Fitting a minibinder to the loops of a bacterial pyridoxamine 5'-phosphate oxidase

This site on bacterial pyridoxamine 5'-phosphate oxidase is a chemical patchwork. Much of it is loop, with aromatic rings, prolines and a methionine mixed in among charged side chains and backbone amides. A binder has to cover the greasy parts without leaving polar groups cut off from both water and a partner. All structures and binding outcomes here come from computation, not from measurement.

The target sequence: MKIPESVKNLIATAPLAHLTTLNPDGSPQVTVVWVGIEKDEFVCGHMSAYQKVKNIRKDSRVVLSMLGQGKNALGLQEYLVVYGKAYLTEGGAADLLQRLAHVYLGADVEFPPESVRNQSGFITHIVPERFTGNGDWK

The starting 86-residue minibinder: QLHYDFSDVDFSEGIEEALREGIKVLRAIREHGDAEASGFTKSEALSILVFVLQVLNDLGVNVGKLSIKEIIEALRQVIEAAERNQ

Here is the predicted structure of the unmutated complex.
Amino acid sequence: MKIPESVKNLIATAPLAHLTTLNPDGSPQVTVVWVGIEKDEFVCGHMSAYQKVKNIRKDSRVVLSMLGQGKNALGLQEYLVVYGKAYLTEGGAADLLQRLAHVYLGADVEFPPESVRNQSGFITHIVPERFTGNGDWK
Amino acid sequence: QLHYDFSDVDFSEGIEEALREGIKVLRAIREHGDAEASGFTKSEALSILVFVLQVLNDLGVNVGKLSIKEIIEALRQVIEAAERNQ
């Protein structure tokens, strides 16, 4: 599914996103992530195999949600919810996190810390299947 | 007294070093009111703090209820767990 231009514009504003994955017992795990876009996929970087990485390996179903920049014509807060399937790749996480840090933290911020930068890490790729929420997310 | 079960932690030496750097920055803030008393620049200290707080968040620690001293202790427990797994 292609990512709408309005969604790309939202992601460019560095919104903190809630990533939901499914634990082995079917319960949800929610973490806050930085999110980028590559080739019509959402991307998140991780420097270690956290529980969310292990969860995605076993069950690819994910939800990504974030607040929008403002309110709709009725004065209600805009937000985006993305339903999708995730897959992992190894490597490139430090470079992705650096690019995102320029948007989330500041143009002059180096990230992750120097001691971590030469590690492969993991990238979560989220293939969107459905957009919903409050806003023009078509 | 805070006690966390970090038995499944498998961190590189690089991540462990970043956690130690985080403790150093947090001590500088607590003891001197200034992150740069750690010897890191303001930008470096920001990067270190964001990284280590994200690590704690990814491990399920509710950082928002912790004092600086309690965050330091949580980081120490992560480091100890990572060292046991080597």
């Amino acid at each position: 599914m292609k990512i709408p231009e309005s969604v790309k514009n939202l992601i460019a504003t560095a919104p903190l996103a809630h990533l939901t994955t499914l634990n082995p017992d079917g319960s949800p795990q929610v973490t806050v992530v930085w999110v980028g876009i590559e080739k019509d996929e959402f991307v998140c970087g991780h420097m270690s195999a956290y529980q969310k990485v292990k969860n995605i390996r076993k069950d690819s179903r994910v939800v990504l949600s974030m607040l929008g920049q403002g309110k709709n014509a009725l004065g209600l807060q805009e937000y985006l919810v993305v339903y999708g399937k995730a897959y992992l790749t190894e490597g490139g996480a430090a470079d992705l996190l650096q690019r995102l840090a320029h948007v989330y933290l500041g143009a002059d911020v180096e990230f992750p810390p120097e001691s971590v930068r030469n590690q492969s890490g993991f990238i979560t790729h989220i293939v969107p299947e459905r957009f919903t929420g409050n806003g023009d997310w078509k | 007294q805070l006690h966390y079960d970090f038995s499944d932690v498998d961190f590189s030496e690089g991540i462990e070093e970043a956690l130690r750097e985080g403790i150093k920055v947090l001590r500088a803030i607590r003891e001197h009111g200034d992150a740069e008393a750690s010897g890191f620049t303001k930008s470096e200290a920001l990067s270190i703090l964001v990284f280590v707080l994200q690590v704690l968040n990814d491990l399920g620690v509710n950082v928002g209820k912790l004092s600086i001293k309690e965050i330091i202790e949580a980081l120490r427990q992560v480091i100890e767990a990572a060292e046991r797994n080597q």

The binder starts out using two helices and a loop. From helix 2, its Phe51 lies against target Met47, Phe111, Pro112, Pro113 and Val116, while its Asp58 forms a salt bridge with target Lys52. Helix 1 runs past target Ser115 and Val116, and the binder's loop sets Phe11 against target Ser48 and Tyr50. Each design below is one binder mutation compared with the working design, meaning the best so far, which at first is the starting sequence.

E21T is evaluated for its predicted effect on binding, and the call is neutral. Binder Glu21, on helix 1, only grazes target Pro113 and Ser115, and threonine makes no lasting contact. The glutamate seems to contribute little, and the working design is unchanged.

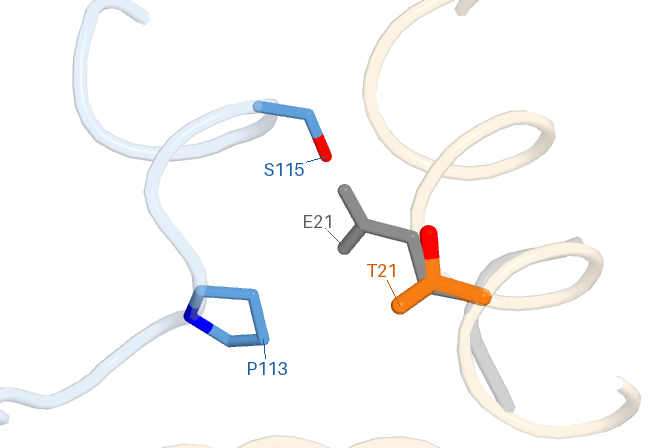
E21T near target Pro113 and Ser115, with the old side chain gray, the new one orange and target residues blue. In every panel, a dashed line is a polar contact in that particular model; a bond that most other predictions lack is treated as absent in the text.

There is reason to expect that E17I makes binding much weaker. Binder Glu17, also on helix 1, rests against target Ser115, but with isoleucine the complex has no reliable predicted arrangement. A branched hydrocarbon may be a poor neighbor for the serine hydroxyl, though that is hard to judge without a trustworthy structure. Glu17 stays.

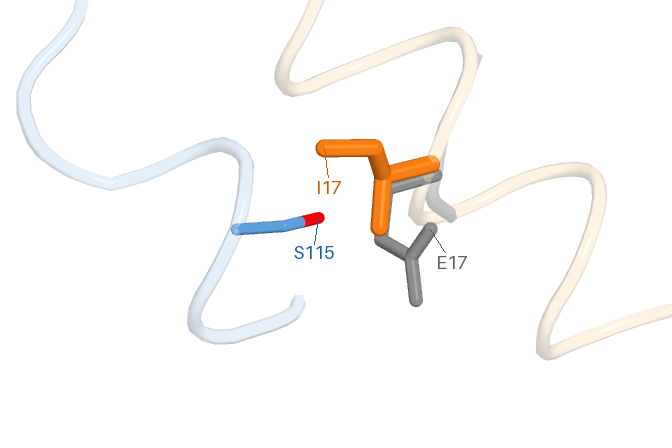
E17I laid onto the earlier design's pose, beside target Ser115.

For Q54K, the computed call is far worse. Binder Gln54, on helix 2, brushes target Trp34 and Phe111, and the lysine variant cannot be placed on the target with confidence. A plausible cause is the cost of stripping water from a charged amine in this nonpolar spot. The mutation is dropped.

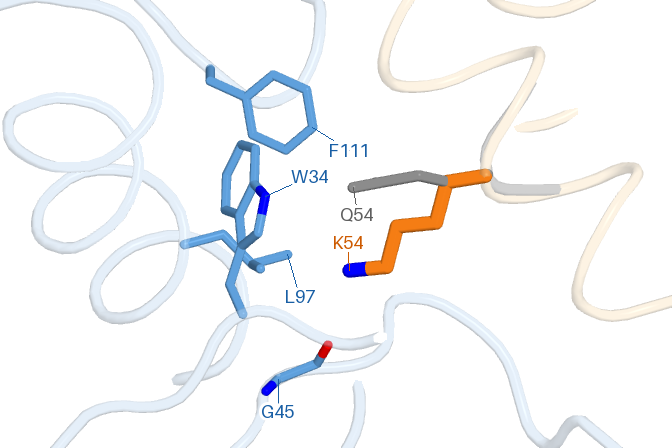
Q54K laid onto the earlier design's pose, with target Trp34, Gly45, Leu97 and Phe111.

The E21I mutant is classed as strongly affinity-reducing in the prediction, and it is discarded. Like threonine, isoleucine gives up the faint touch of binder Glu21 on target Pro113 and Ser115 and makes no stable contact of its own. The contacts therefore do not explain why these two substitutions fare so differently.

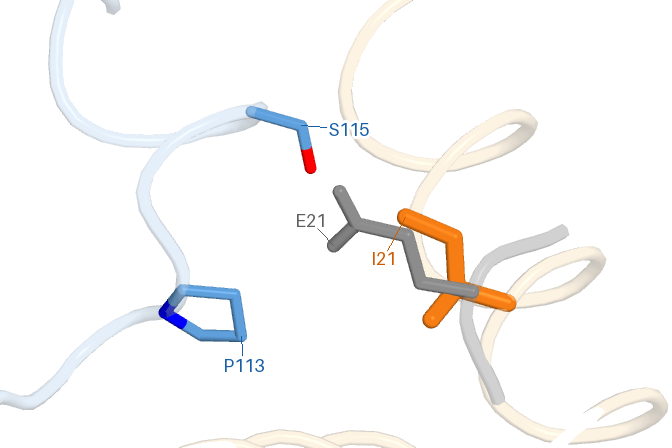
E21I near target Pro113 and Ser115.

Computed against the working design, V50I comes out negative for binding. Binder Val50, on helix 2, nestles against target Trp34, Leu105 and Phe111. Isoleucine keeps the leucine and phenylalanine but loses the tryptophan. Over on helix 1, binder Ile15 leaves target Met47 and binder Ala18 leaves target Pro113. One extra carbon seems enough to disturb the fit, so valine stays.

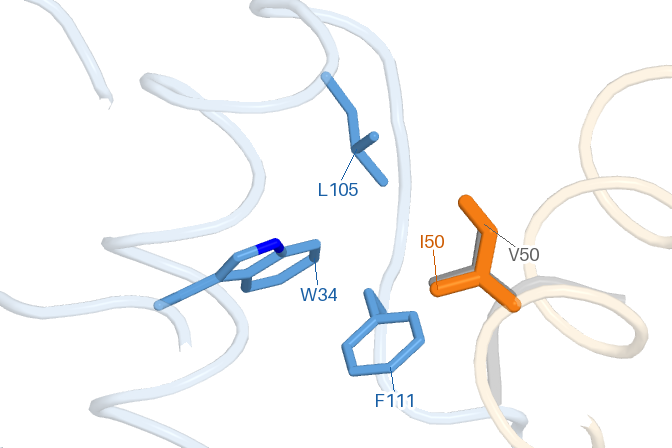
V50I with target Trp34, Leu105 and Phe111.

The predicted effect of S47N on binding is strongly unfavorable. Binder Ser47, on helix 2, hydrogen-bonds to the backbone of target Glu110, and asparagine does too. However, binder Ala18 comes off target Pro113 and binder Val50 comes off target Leu105. The larger side chain probably makes its bond at the expense of the surrounding packing, and it is not kept.

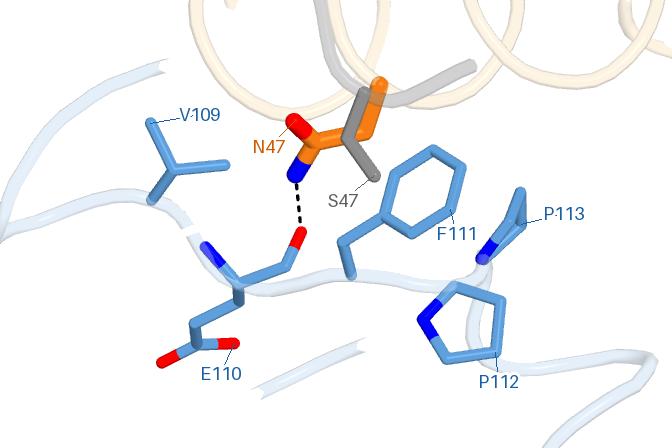
S47N beside the target loop from Val109 to Pro113.

S47M can be expected to make binding weaker. Methionine trades the serine's hydrogen bond for packing along target Glu110, Phe111, Pro112 and Pro113, while binder Ile15 loses target Met47 and binder Ile48 loses target Pro113. Both larger residues at this position cost contacts elsewhere, which suggests that serine's small size matters. It remains in place.

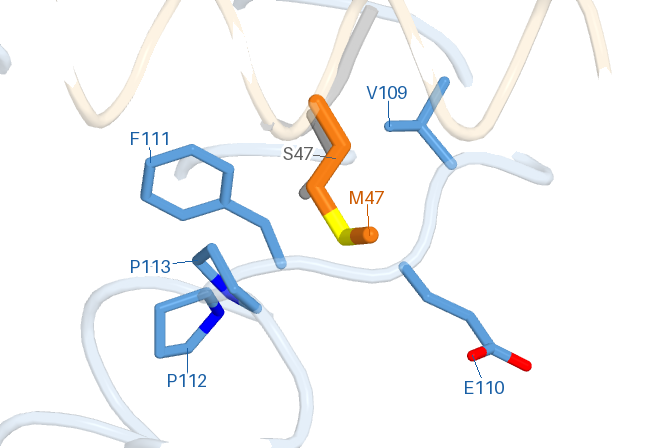
S47M with target Val109, Glu110, Phe111, Pro112 and Pro113.

On I15Y, the modelled call is worse. Binder Ile15, on helix 1, sits against target Met47 and Val116. Tyrosine keeps both, reaches target Ser48 and Gln119, and hydrogen-bonds to target Tyr50. That looks like a richer interface, so the contacts do not account for the result. Isoleucine is retained.

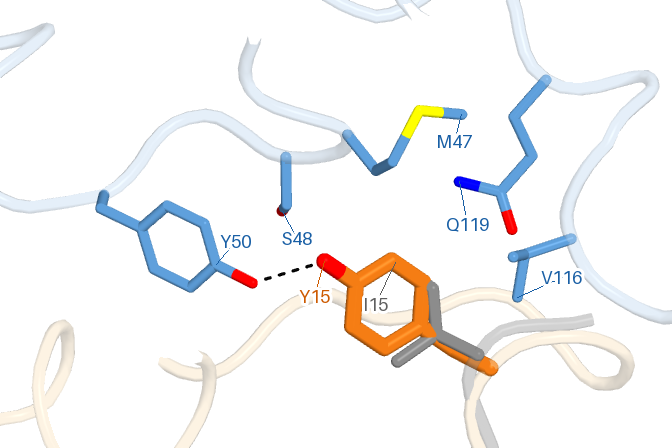
I15Y among target Met47, Ser48, Tyr50, Val116 and Gln119.

N57D is classed as affinity-enhancing by prediction. Binder Asn57, on helix 2, hardly reaches target Val32, whereas aspartate hydrogen-bonds to the backbone of that strand residue. A carboxylate is a strong acceptor for a backbone NH and comes here with almost no change in size. That likely outweighs the accompanying loss of contact between binder Ile15 and target Met47. The working design now carries N57D.

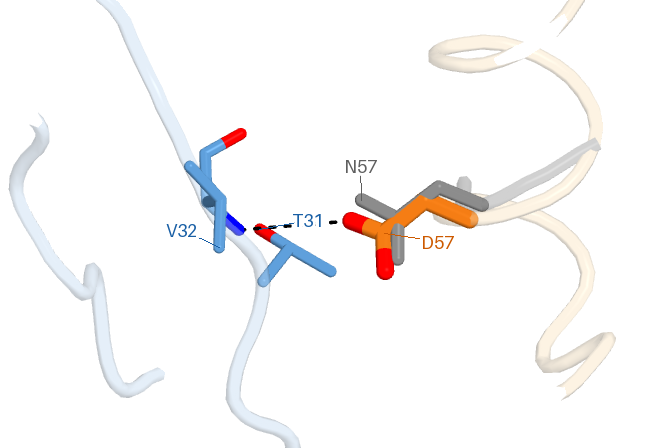
N57D beside target Thr31 and Val32.

Set against this new working design, L59Y has a negative computed outcome for binding. Binder Leu59, on helix 2, has no consistent target contact, and tyrosine only skims target Tyr50. Binder Ile15 gains target Ser48, and binder Asp58 gains a backbone hydrogen bond with target Gln29, so the interface offers no clear cause. The leucine, which is kept, may matter more to the binder's own fold.

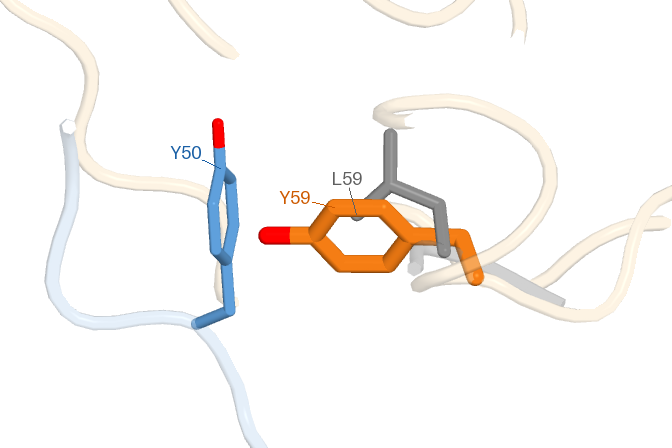
L59Y near target Tyr50.

When E17Q is evaluated, the predicted effect on binding is neutral. Glutamine lies against target Ser115 just as binder Glu17 does. Taken with the earlier isoleucine result, this suggests that a flexible polar side chain suits the position and that the charge is optional. The working design keeps its glutamate.

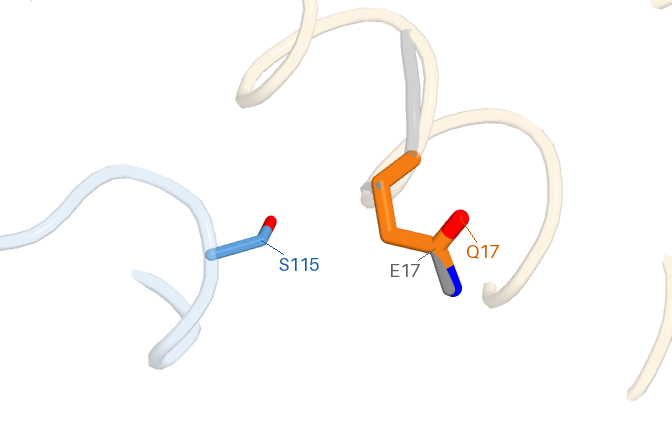
E17Q beside target Ser115.

V55K is expected to make binding much weaker. Binder Val55, on helix 2, lightly touches target Tyr50, and with lysine no dependable binding arrangement emerges. A long, charged side chain may be hard to accommodate beside that ring, or it may upset the binder's own packing. The mutation is left behind.

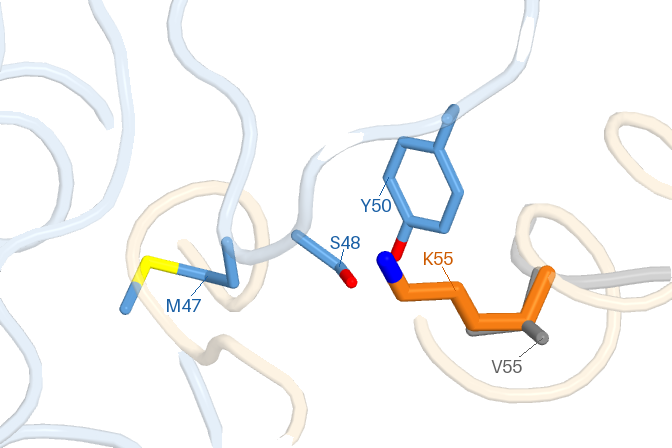
V55K laid onto the earlier design's pose, with target Met47, Ser48 and Tyr50.

For F51V, the predicted call is far worse. The ring of binder Phe51 spans the hydrophobic patch of target Met47, Phe111, Pro112, Pro113 and Val116, while the valine variant has no convincing placement on the target. Valine is nonpolar too, but presumably too short to fill this space. Phenylalanine stays.

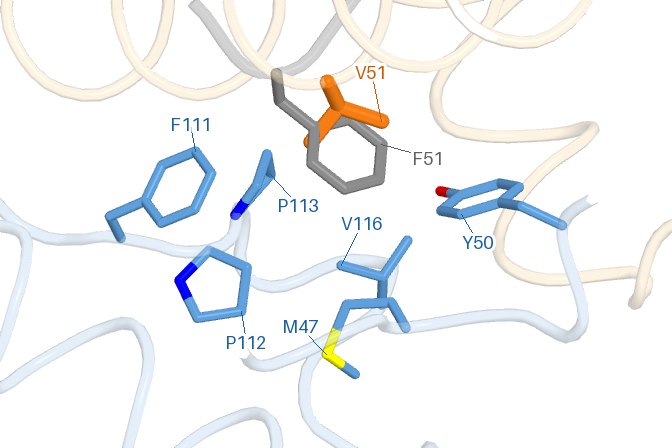
F51V with target Met47, Tyr50, Phe111, Pro112, Pro113 and Val116.

The F51H mutant is classed as sharply reducing predicted affinity, and it is set aside. Histidine still meets target Phe111, Pro113 and Val116, but lets go of Met47 and Pro112. The binder shifts, its Phe11 leaves target Ser48 and Tyr50, and its Ser12 loses a hydrogen bond to target Gln119. Together, valine and histidine suggest that this position needs a side chain both large and nonpolar to hold the binder in register.

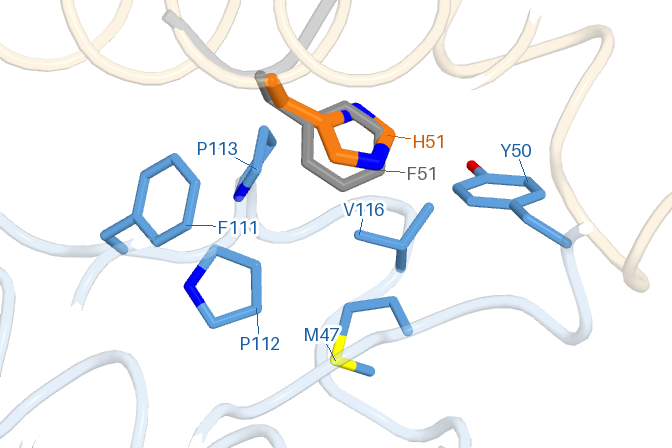
F51H among target Met47, Tyr50, Phe111, Pro112, Pro113 and Val116.

Computed against the working design, Q54M is positive for binding. With Asp57 present, binder Gln54 has no settled target contact, but methionine packs against target Trp34 and Phe111. Binder Ile15, Leu46 and Val55 also pick up target Ser48, Leu105 and Tyr50, respectively. A flexible, uncharged thioether sits well on aromatic rings, which may explain why methionine helps where the similarly long but charged lysine hurts. Q54M joins N57D in the working design.

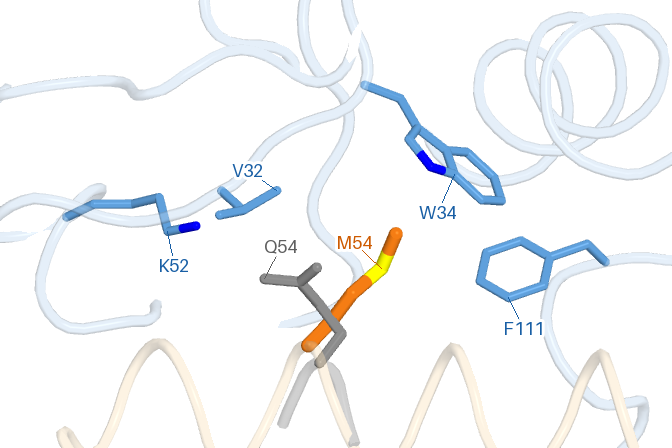
Q54M with target Val32, Trp34, Lys52 and Phe111.

G14P is assessed for its modelled effect on binding, and the call is neutral. Binder Gly14, on helix 1, makes a backbone hydrogen bond with target Ser115, and proline instead leans on target Val116 and Gln119. Binder Asp8 gains a backbone hydrogen bond with target Lys54, binder Glu21 bonds to target Ser115, and binder Ile15 regains target Met47. Meanwhile, binder Ala18 loses both target Pro113 and a backbone hydrogen bond with Ser115, and binder Leu46 loses target Leu105. The gains and losses appear to cancel, and glycine is kept.

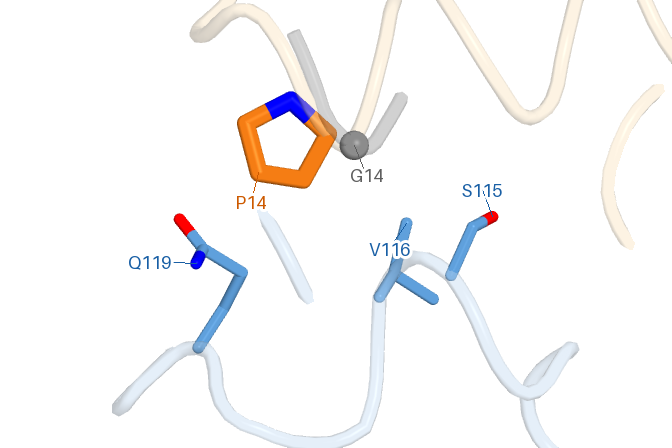
G14P beside target Ser115, Val116 and Gln119.

The best design overall is Q54M+N57D, which has a confidently modelled interface and is predicted to bind better than the start.

Its sequence: QLHYDFSDVDFSEGIEEALREGIKVLRAIREHGDAEASGFTKSEALSILVFVLMVLDDLGVNVGKLSIKEIIEALRQVIEAAERNQ

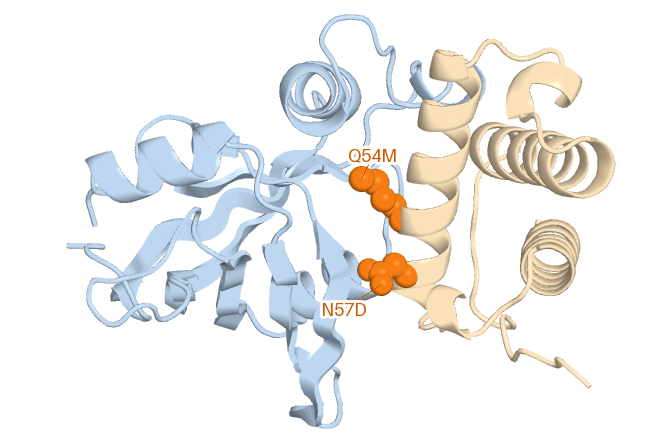
The whole final complex, with the target pale blue, the binder pale orange and the changed side chains, Met54 and Asp57, as orange spheres.

For this target, the predictions favor a closely fitted hydrophobic face on helix 2. That means a large nonpolar ring at binder position 51 for the patch around target Phe111 and Pro113, a compact valine at 50, and methionine at 54 against target Trp34 and Phe111. Around that face they favor short polar side chains that reach the target's backbone: binder Ser47 for target Glu110 and binder Asp57 for target Val32. In the final model, binder Asp58 adds hydrogen bonds to target Gln29 and the backbone of Gln51 and Lys52, though its contribution is untested. On helix 1, the preference is for isoleucine at 15 and glutamate or glutamine at 17, with some latitude at 14 and 21.

The predictions argue against lysine at binder positions 54 and 55, isoleucine at 17 and 21, a smaller or more polar residue at 51, and the bulkier replacements tried at 15, 47, 50 and 59. Extra contacts alone are a poor guide here, since a side chain can touch more of the target and still lower the predicted affinity.